# A nanobody against the RRM domain of Cwf2

The target is the RNA recognition motif (RRM) of Cwf2, a pre-mRNA-splicing factor from Schizosaccharomyces pombe. The site consists of a glutamate-rich helix, a short loop and a strand in which charged and hydrophobic residues mix.

Target sequence: YTLYVGGITPTDDIEEIVSRHFAEWGDIERIRVLNSRGIAFITYLNEANAQFAKEAMAHQSLDHDECLNVRWATT

Starting nanobody: DVQLVESGGGLVQPGGSLRLSCAASGDIYSIIRMGWYRQAPGKQRELVATIWKSGIIKYADSVKGRFTISRDNAKNTVYLQMNSLRPEDTAVYYCNALVLTPDSDIDAYWGQGTLVTVSS

The predicted pose of the binder on its target:
Amino acid sequence: YTLYVGGITPTDDIEEIVSRHFAEWGDIERIRVLNSRGIAFITYLNEANAQFAKEAMAHQSLDHDECLNVRWATT
Amino acid sequence: DVQLVESGGGLVQPGGSLRLSCAASGDIYSIIRMGWYRQAPGKQRELVATIWKSGIIKYADSVKGRFTISRDNAKNTVYLQMNSLRPEDTAVYYCNALVLTPDSDIDAYWGQGTLVTVSS
């Protein structure tokens, strides 16, 4: 139940920013942030919550006028 | 490895107060969020309150104005002050944390729960 999220603004507090916005849609199991690339992988405990997050967060912004690219992670 | 230990639950009369504590220990690089969930018998677990590393706080609508979340960063401990308790607040309260470990992943951790019973 892992999402790929691209288009994130790299900042010193990227971990909290990503976690805070994506936790709105359900309980988080794990988040991996690749700050230099502006991407993250977000794993939800519940598949339905991951699907809702994907639909809700596509093309949205976090704290910095982003336009997020949200996809299912491969595999 | 990270452990969360809750304390402070118990039996209280309606209108009473309790203070819950949750201490995080283990291999912690940074705590991204700590907070409280609760689960009443026969119901789904629901969010009660969270506090983020930046100090941003969120409450469930049902507890706003009655519950206060706070933390002590030196002790990696979060507190939930519960005032004006109602029978509807009866539940097992679980501590939850999003923790960045030295391995660079942010993982979720859960405590084992502490029971709060509000009964006249």

Numbering runs sequentially along each chain and follows no antibody scheme. The structures and the effect of every sequence change are computed predictions, not measurements.

At the start, the nanobody's CDR1 and CDR2 loops face the target helix, from E15 to E24. CDR3 runs along the target strand, and framework residues Y37 and R45 meet target D27 in the loop between them. Each step mutates the best design so far.

## CDR2 on the helix, CDR3 on the strand

Predicted binding after W52R/A108W is far weaker. W52 originally lies across target E16, S19, R20 and A23, while A108 pairs its backbone with target E29. The variant cannot be placed reliably, so any explanation is an inference: tryptophan may be too bulky where the backbones meet, and arginine may repel target R20.

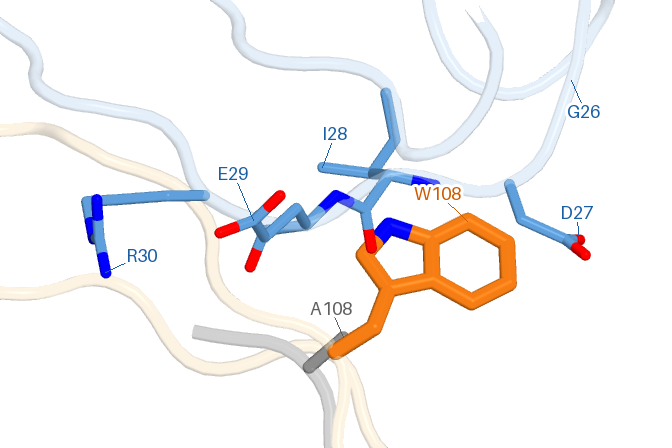
A108W near target D27 to R30, overlaid on the earlier pose, with the old side chain gray, the new one orange and target residues blue. Each close-up shows one of several predicted models, with close polar atoms joined by dashes; some don't hold up in repeat predictions, and the text doesn't count them.

With S54N/K58L/D105A, the binder is expected to bind much less tightly. Beforehand, S54 hydrogen-bonds to target E16, K58 forms a salt bridge with target E24, and D105 rests against target R30. No dependable structure emerges, but leucine cannot keep that salt bridge, which is one plausible cost.

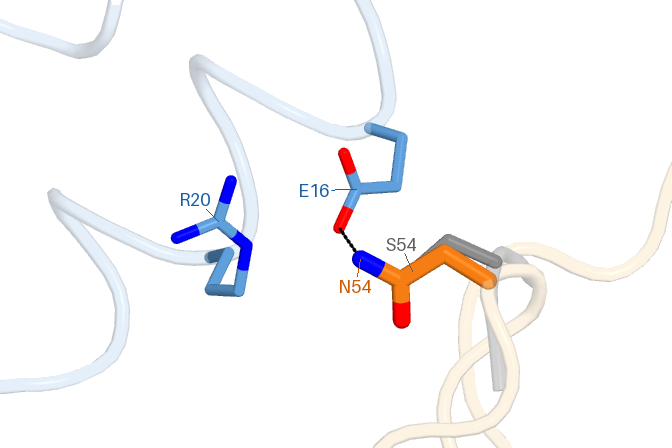
S54N beside target E16 and R20.

With W52Q/D107W, modelled binding comes out about equal to that of the starting design, which is retained. Glutamine exchanges the broad ring for hydrogen bonds to target E16 and S19. W107 leans on target R30 where aspartate formed a salt bridge. Hydrogen bonds from binder Y37, K53 and the S54 backbone disappear, so gains and losses may cancel.

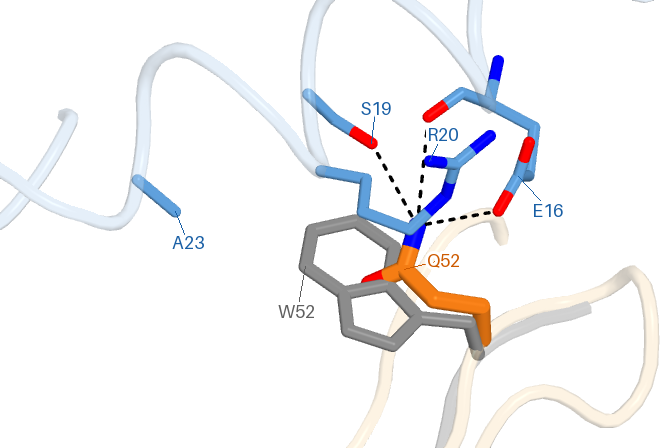
W52Q among target E16, S19, R20 and A23.

Computed binding after I56R/I106K is far weaker. I56 normally touches target R20, and I106 sits between target E15 and I31, pairing backbones with the latter. The variant's placement is uncertain. Arginine would face a like charge, while lysine would bring a charge against hydrophobic target I31.

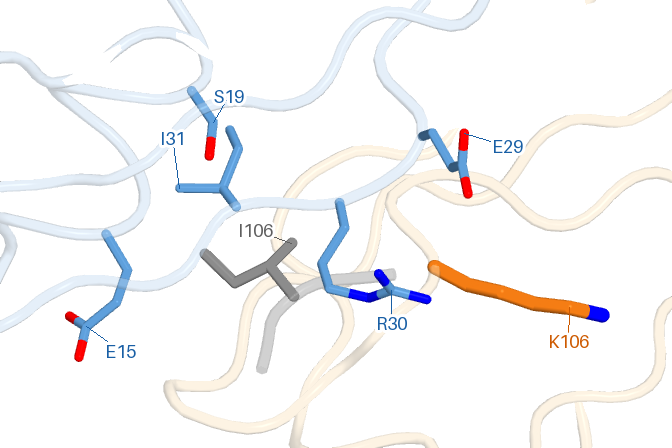
I106K, overlaid on the earlier pose, near target E15, R30 and I31.

## CDR1 and its neighbours along the helix

With I32K/W52L, the binder is expected to bind much less tightly. Binder I32 originally rests against target E15 and E16, next to the surface W52 covers. Lysine looks suited to two glutamates, yet no convincing complex results. The glutamates' carbon stems may prefer a nonpolar partner, though losing the tryptophan could also matter.

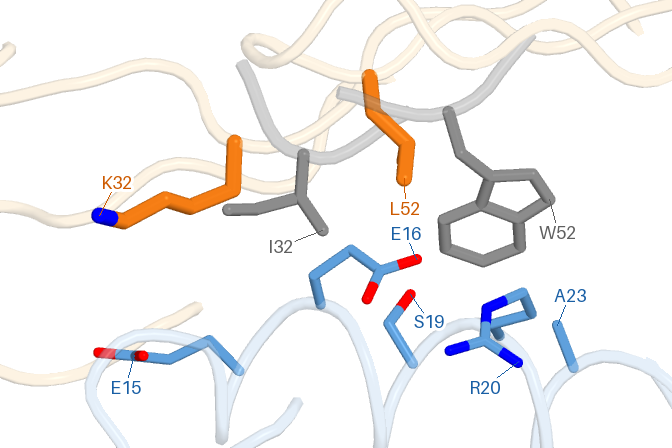
I32K and W52L facing target E15, E16, S19 and R20.

With I32T/D105S/A108G, predicted binding comes out weaker than for the best design so far. The new contacts are unclear, but all three side chains shrink, probably offering less surface to target E15, E16, E29 and R30. Glycine may also loosen the backbone that pairs with target E29.

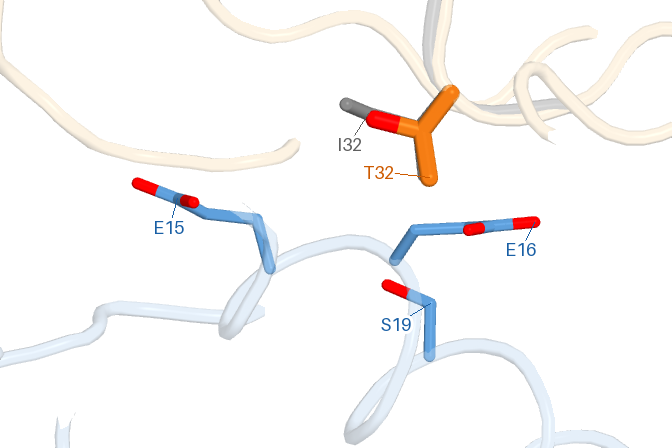
I32T near target E15, E16 and S19.

Modelled binding after I32T/I56L is weaker. Threonine puts a hydroxyl into the nonpolar contact with target E15 and E16, and leucine shifts the branching against target R20. There is no trustworthy structure, and although two setbacks now share I32T, neither isolates it.

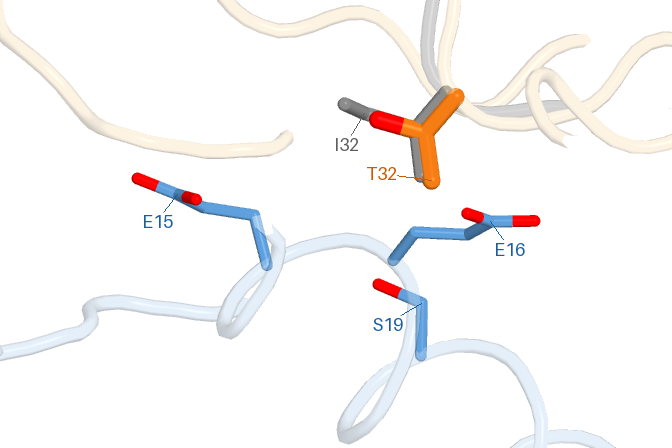
I32T against the target helix at E15, E16 and S19.

With W52Q/D107Y, the binder is expected to bind about as tightly, so the starting design stays. Q52 again hydrogen-bonds to target E16 and S19, and Y107 replaces the salt bridge to target R30 with packing. Apparently a polar residue at 52 and a ring at 107 can together stand in for the originals.

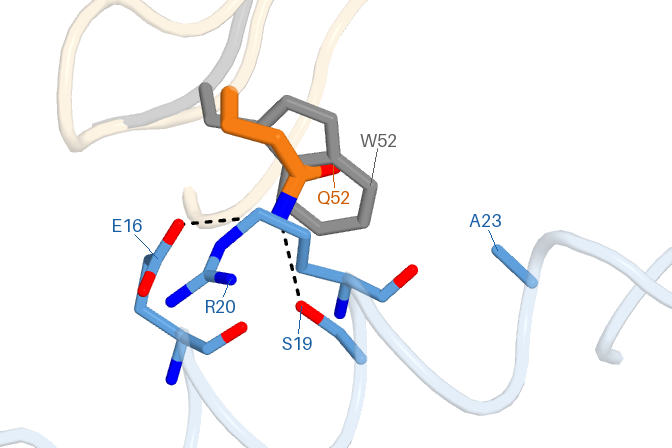
W52Q beside target E16, S19, R20 and A23.

## Aliphatic contacts across helix, loop and strand

With I56Q/I106T, computed binding comes out far weaker than for the best design so far. Both isoleucines turn polar, and the nanobody finds no well-defined position. Threonine could still pair backbones with target I31, which suggests that side-chain packing there or on target R20 matters too.

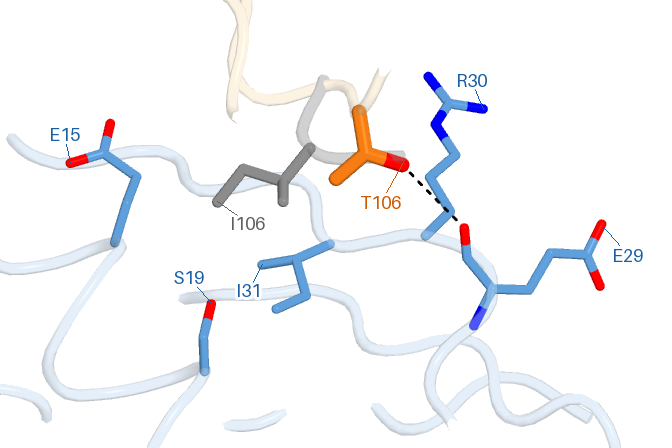
I106T near target E15, S19 and I31.

Predicted binding after I56V/L98P is far weaker. Valine shortens the side chain that meets target R20, and proline replaces the leucine touching target I28. The resulting geometry is uncertain, but proline lacks a backbone NH and could distort the base of CDR3.

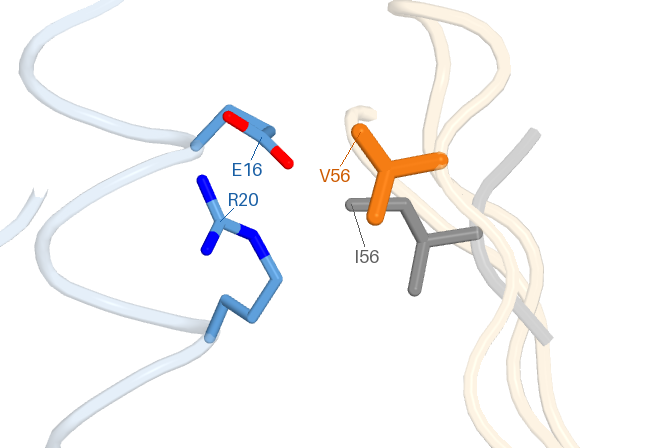
I56V beside target E16 and R20.

With L98K/D105T, the binder is expected to bind much less tightly. The original residues contact target I28 and R30 respectively, and their replacements cannot be located with confidence. Lysine may be costly beside target I28, because burying a charge strips away its water.

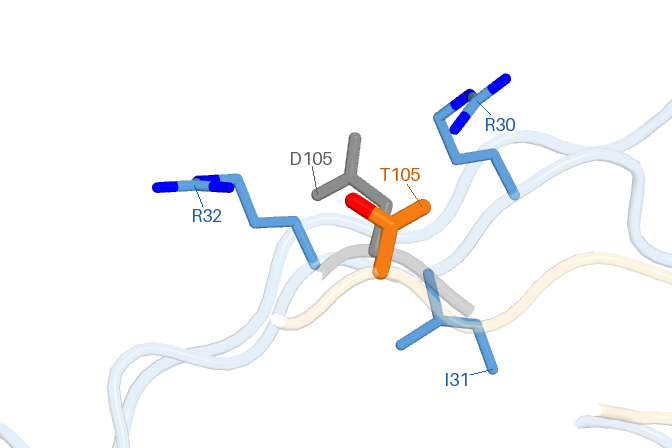
D105T by target R30, I31 and R32.

## The CDR3 tip and CDR1

With S104G/D105W, predicted binding comes out stronger than for the starting design, and both mutations are carried forward. Whereas D105 touched only target R30, W105 spreads over target R30, I31 and R32. G104, unlike the serine, makes a backbone hydrogen bond to target R32, as does binder D103, and L100 reaches target E15. A broad ring suits arginine's flat, charged end, and glycine may help the loop turn, but their contributions cannot be separated.

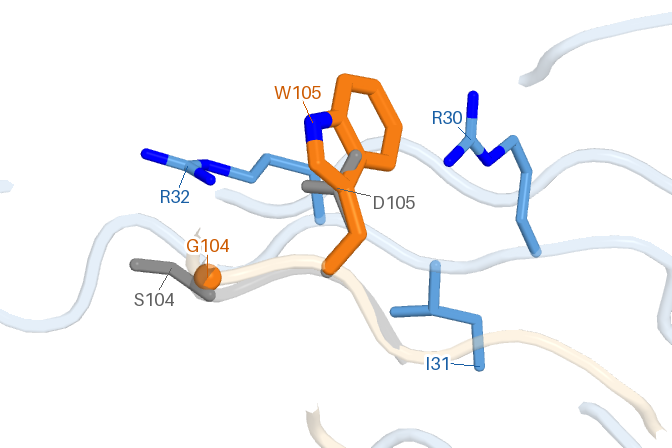
S104G and D105W along target R30, I31 and R32.

Modelled binding after I32L/R33M/D107E is stronger, making this the best design so far. L32 keeps the packing on target E15 and E16. M33 has no stable contact where arginine grazed target A23, and E107 gives up the salt bridge to target R30. Several hydrogen bonds also vanish, so the contacts do not explain the gain.

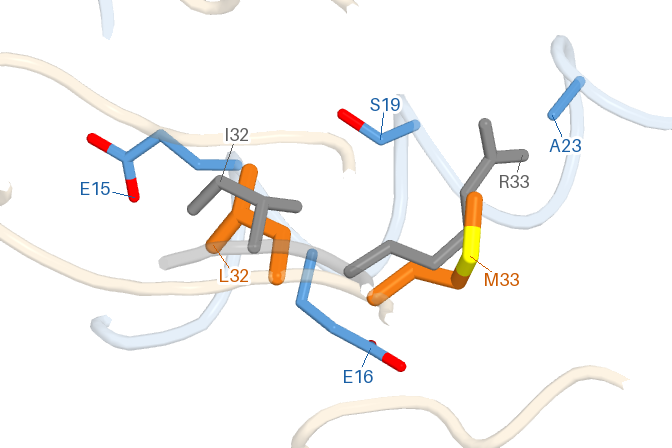
I32L and R33M near target E15, E16 and A23.

## Around target E15 and E16

With L32F/L100F, the binder is expected to bind much less tightly. F32 still meets target E15 and E16, but F100 loses target E15 and binder L98 leaves target I28. Some backbone hydrogen bonds form, yet two rings near the same glutamate may crowd the surrounding packing.

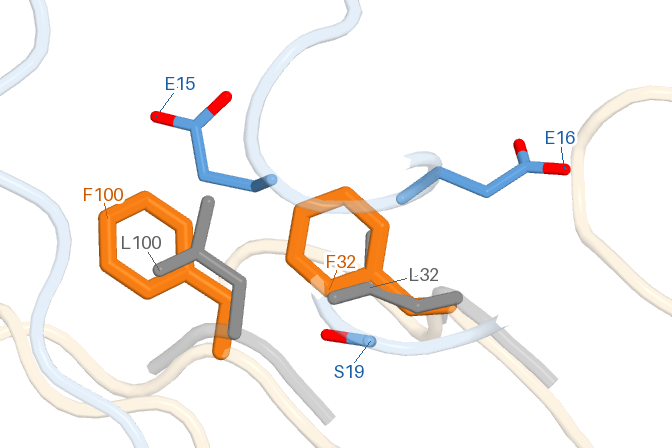
L32F and L100F around target E15, E16 and S19.

With S54Y/L100K, computed binding comes out about equal to that of the best design so far, and neither mutation is kept. K100 adds a salt bridge to target E15, while Y54 trades serine's hydrogen bond to target E16 for packing on target D13 and E16. Binder L32 loses touch with target E16. These changes may offset one another.

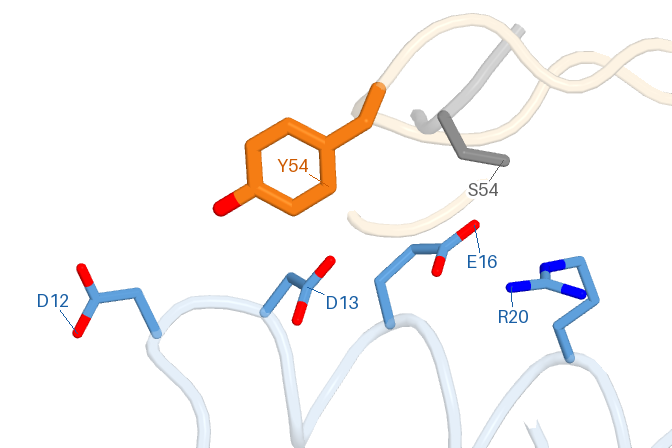
S54Y near target D12, D13, E16 and R20.

Predicted binding after K53W/L100F is weaker. W53 only brushes target E16, as lysine did, and F100 this time stays on target E15. However, binder L32, W52 and L98 lose contact with target E15, A23 and I28 respectively. Despite new backbone hydrogen bonds, the added bulk seems to displace its neighbours.

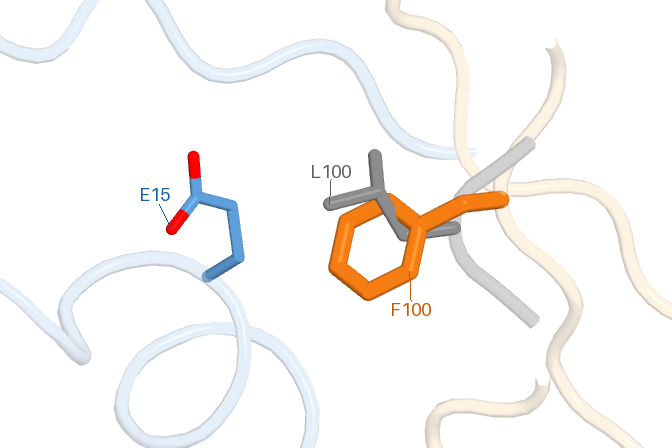
L100F beside target E15.

## The middle of the helix

With L32G/W52Y, the binder is expected to bind much less tightly. Glycine removes the side chain covering target E15 and E16, and tyrosine offers a smaller ring to the stretch from target E16 to A23. Without a reliable structure, thinner packing on the helix is only a likely cause.

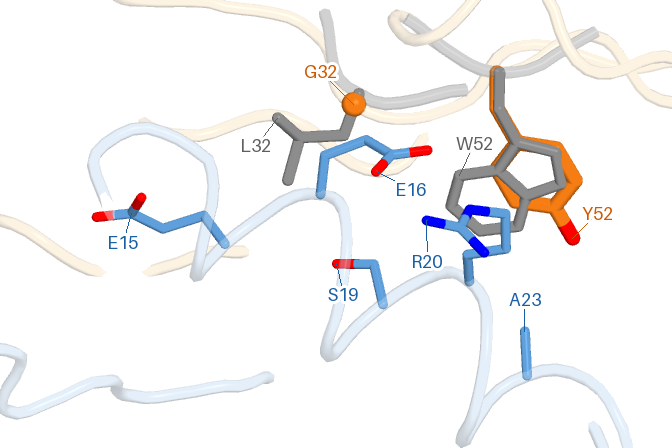
L32G and W52Y facing target E15, E16, R20 and A23.

With W52T/E107Y, modelled binding comes out stronger than for the best design so far, and both mutations are kept. T52 covers less helix than tryptophan but hydrogen-bonds to target E16 and still touches target R20. Y107 lies against target R30, which glutamate hardly reached. Binder M33 now meets target R20 and L98 meets target S19, although L100 leaves target E15. The smaller residue at 52 may let its neighbours settle closer.

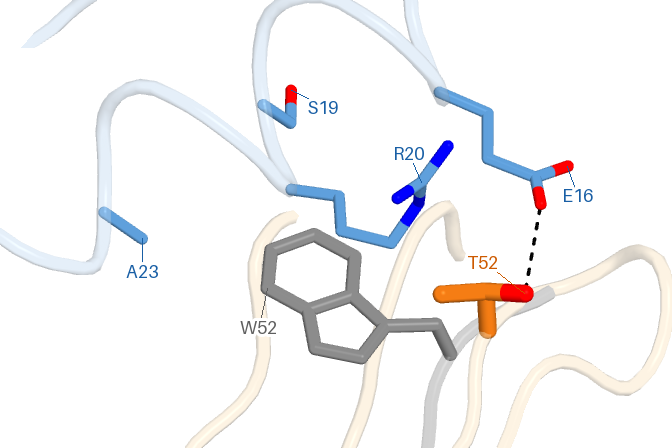
W52T among target E16, S19, R20 and A23.

Computed binding after L32A/T52F/S54D is far weaker, and the mutations are dropped. Previously L32 packed against target E16, and both T52 and S54 hydrogen-bonded to it. The new arrangement is unresolved, but alanine offers less surface, phenylalanine has no hydroxyl, and aspartate would probably repel the glutamate.

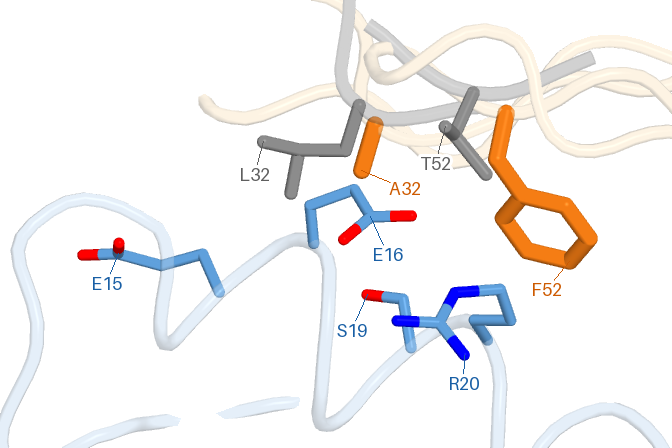
L32A and T52F near target E15, E16, S19 and R20.

## The whole interface

The best design overall carries I32L/R33M/W52T/S104G/D105W/D107Y. It is predicted to bind far more strongly than the start, with moderate confidence in the modelled interface.

Final nanobody: DVQLVESGGGLVQPGGSLRLSCAASGDIYSILMMGWYRQAPGKQRELVATITKSGIIKYADSVKGRFTISRDNAKNTVYLQMNSLRPEDTAVYYCNALVLTPDGWIYAYWGQGTLVTVSS

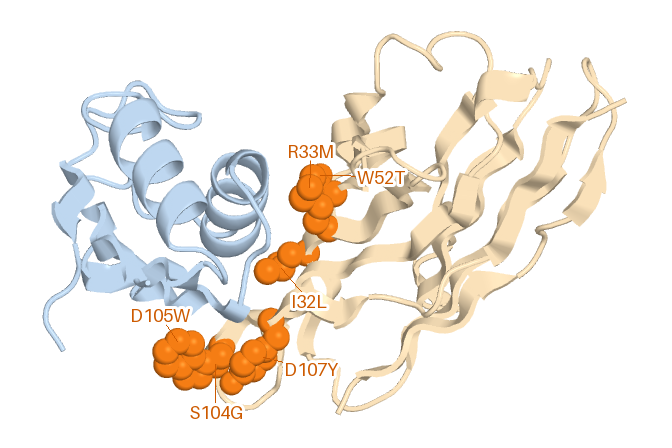
The final complex, with the target pale blue, the binder pale orange and side chains that differ from the start as orange spheres.

On the target strand, the predictions favor aromatic side chains against the arginines: W105 across target R30 to R32, and Y107 on target R30. Backbone hydrogen bonds accompany them, from D103 and G104 to target R32 and from hydrophobic I106 to target I31.

On the helix and loop, they favor medium-sized nonpolar residues: L32 on target E15 and E16, M33 and I56 on target R20, and L98 on target S19 and I28. The small hydroxyl residues T52 and S54 suit target E16, while binder R45 and K58 pair with target D27 and E24.

The predictions disfavor designs with positive charge at binder 32, 56, 98 or 106, small residues at 32, proline at 98 or phenylalanine at 100. Because these mutations all come with others, each is a caution about a combination. Overall, acidic as the helix is, the modelled preference is for close-fitting side chains and well-placed hydrogen bonds over added positive charge.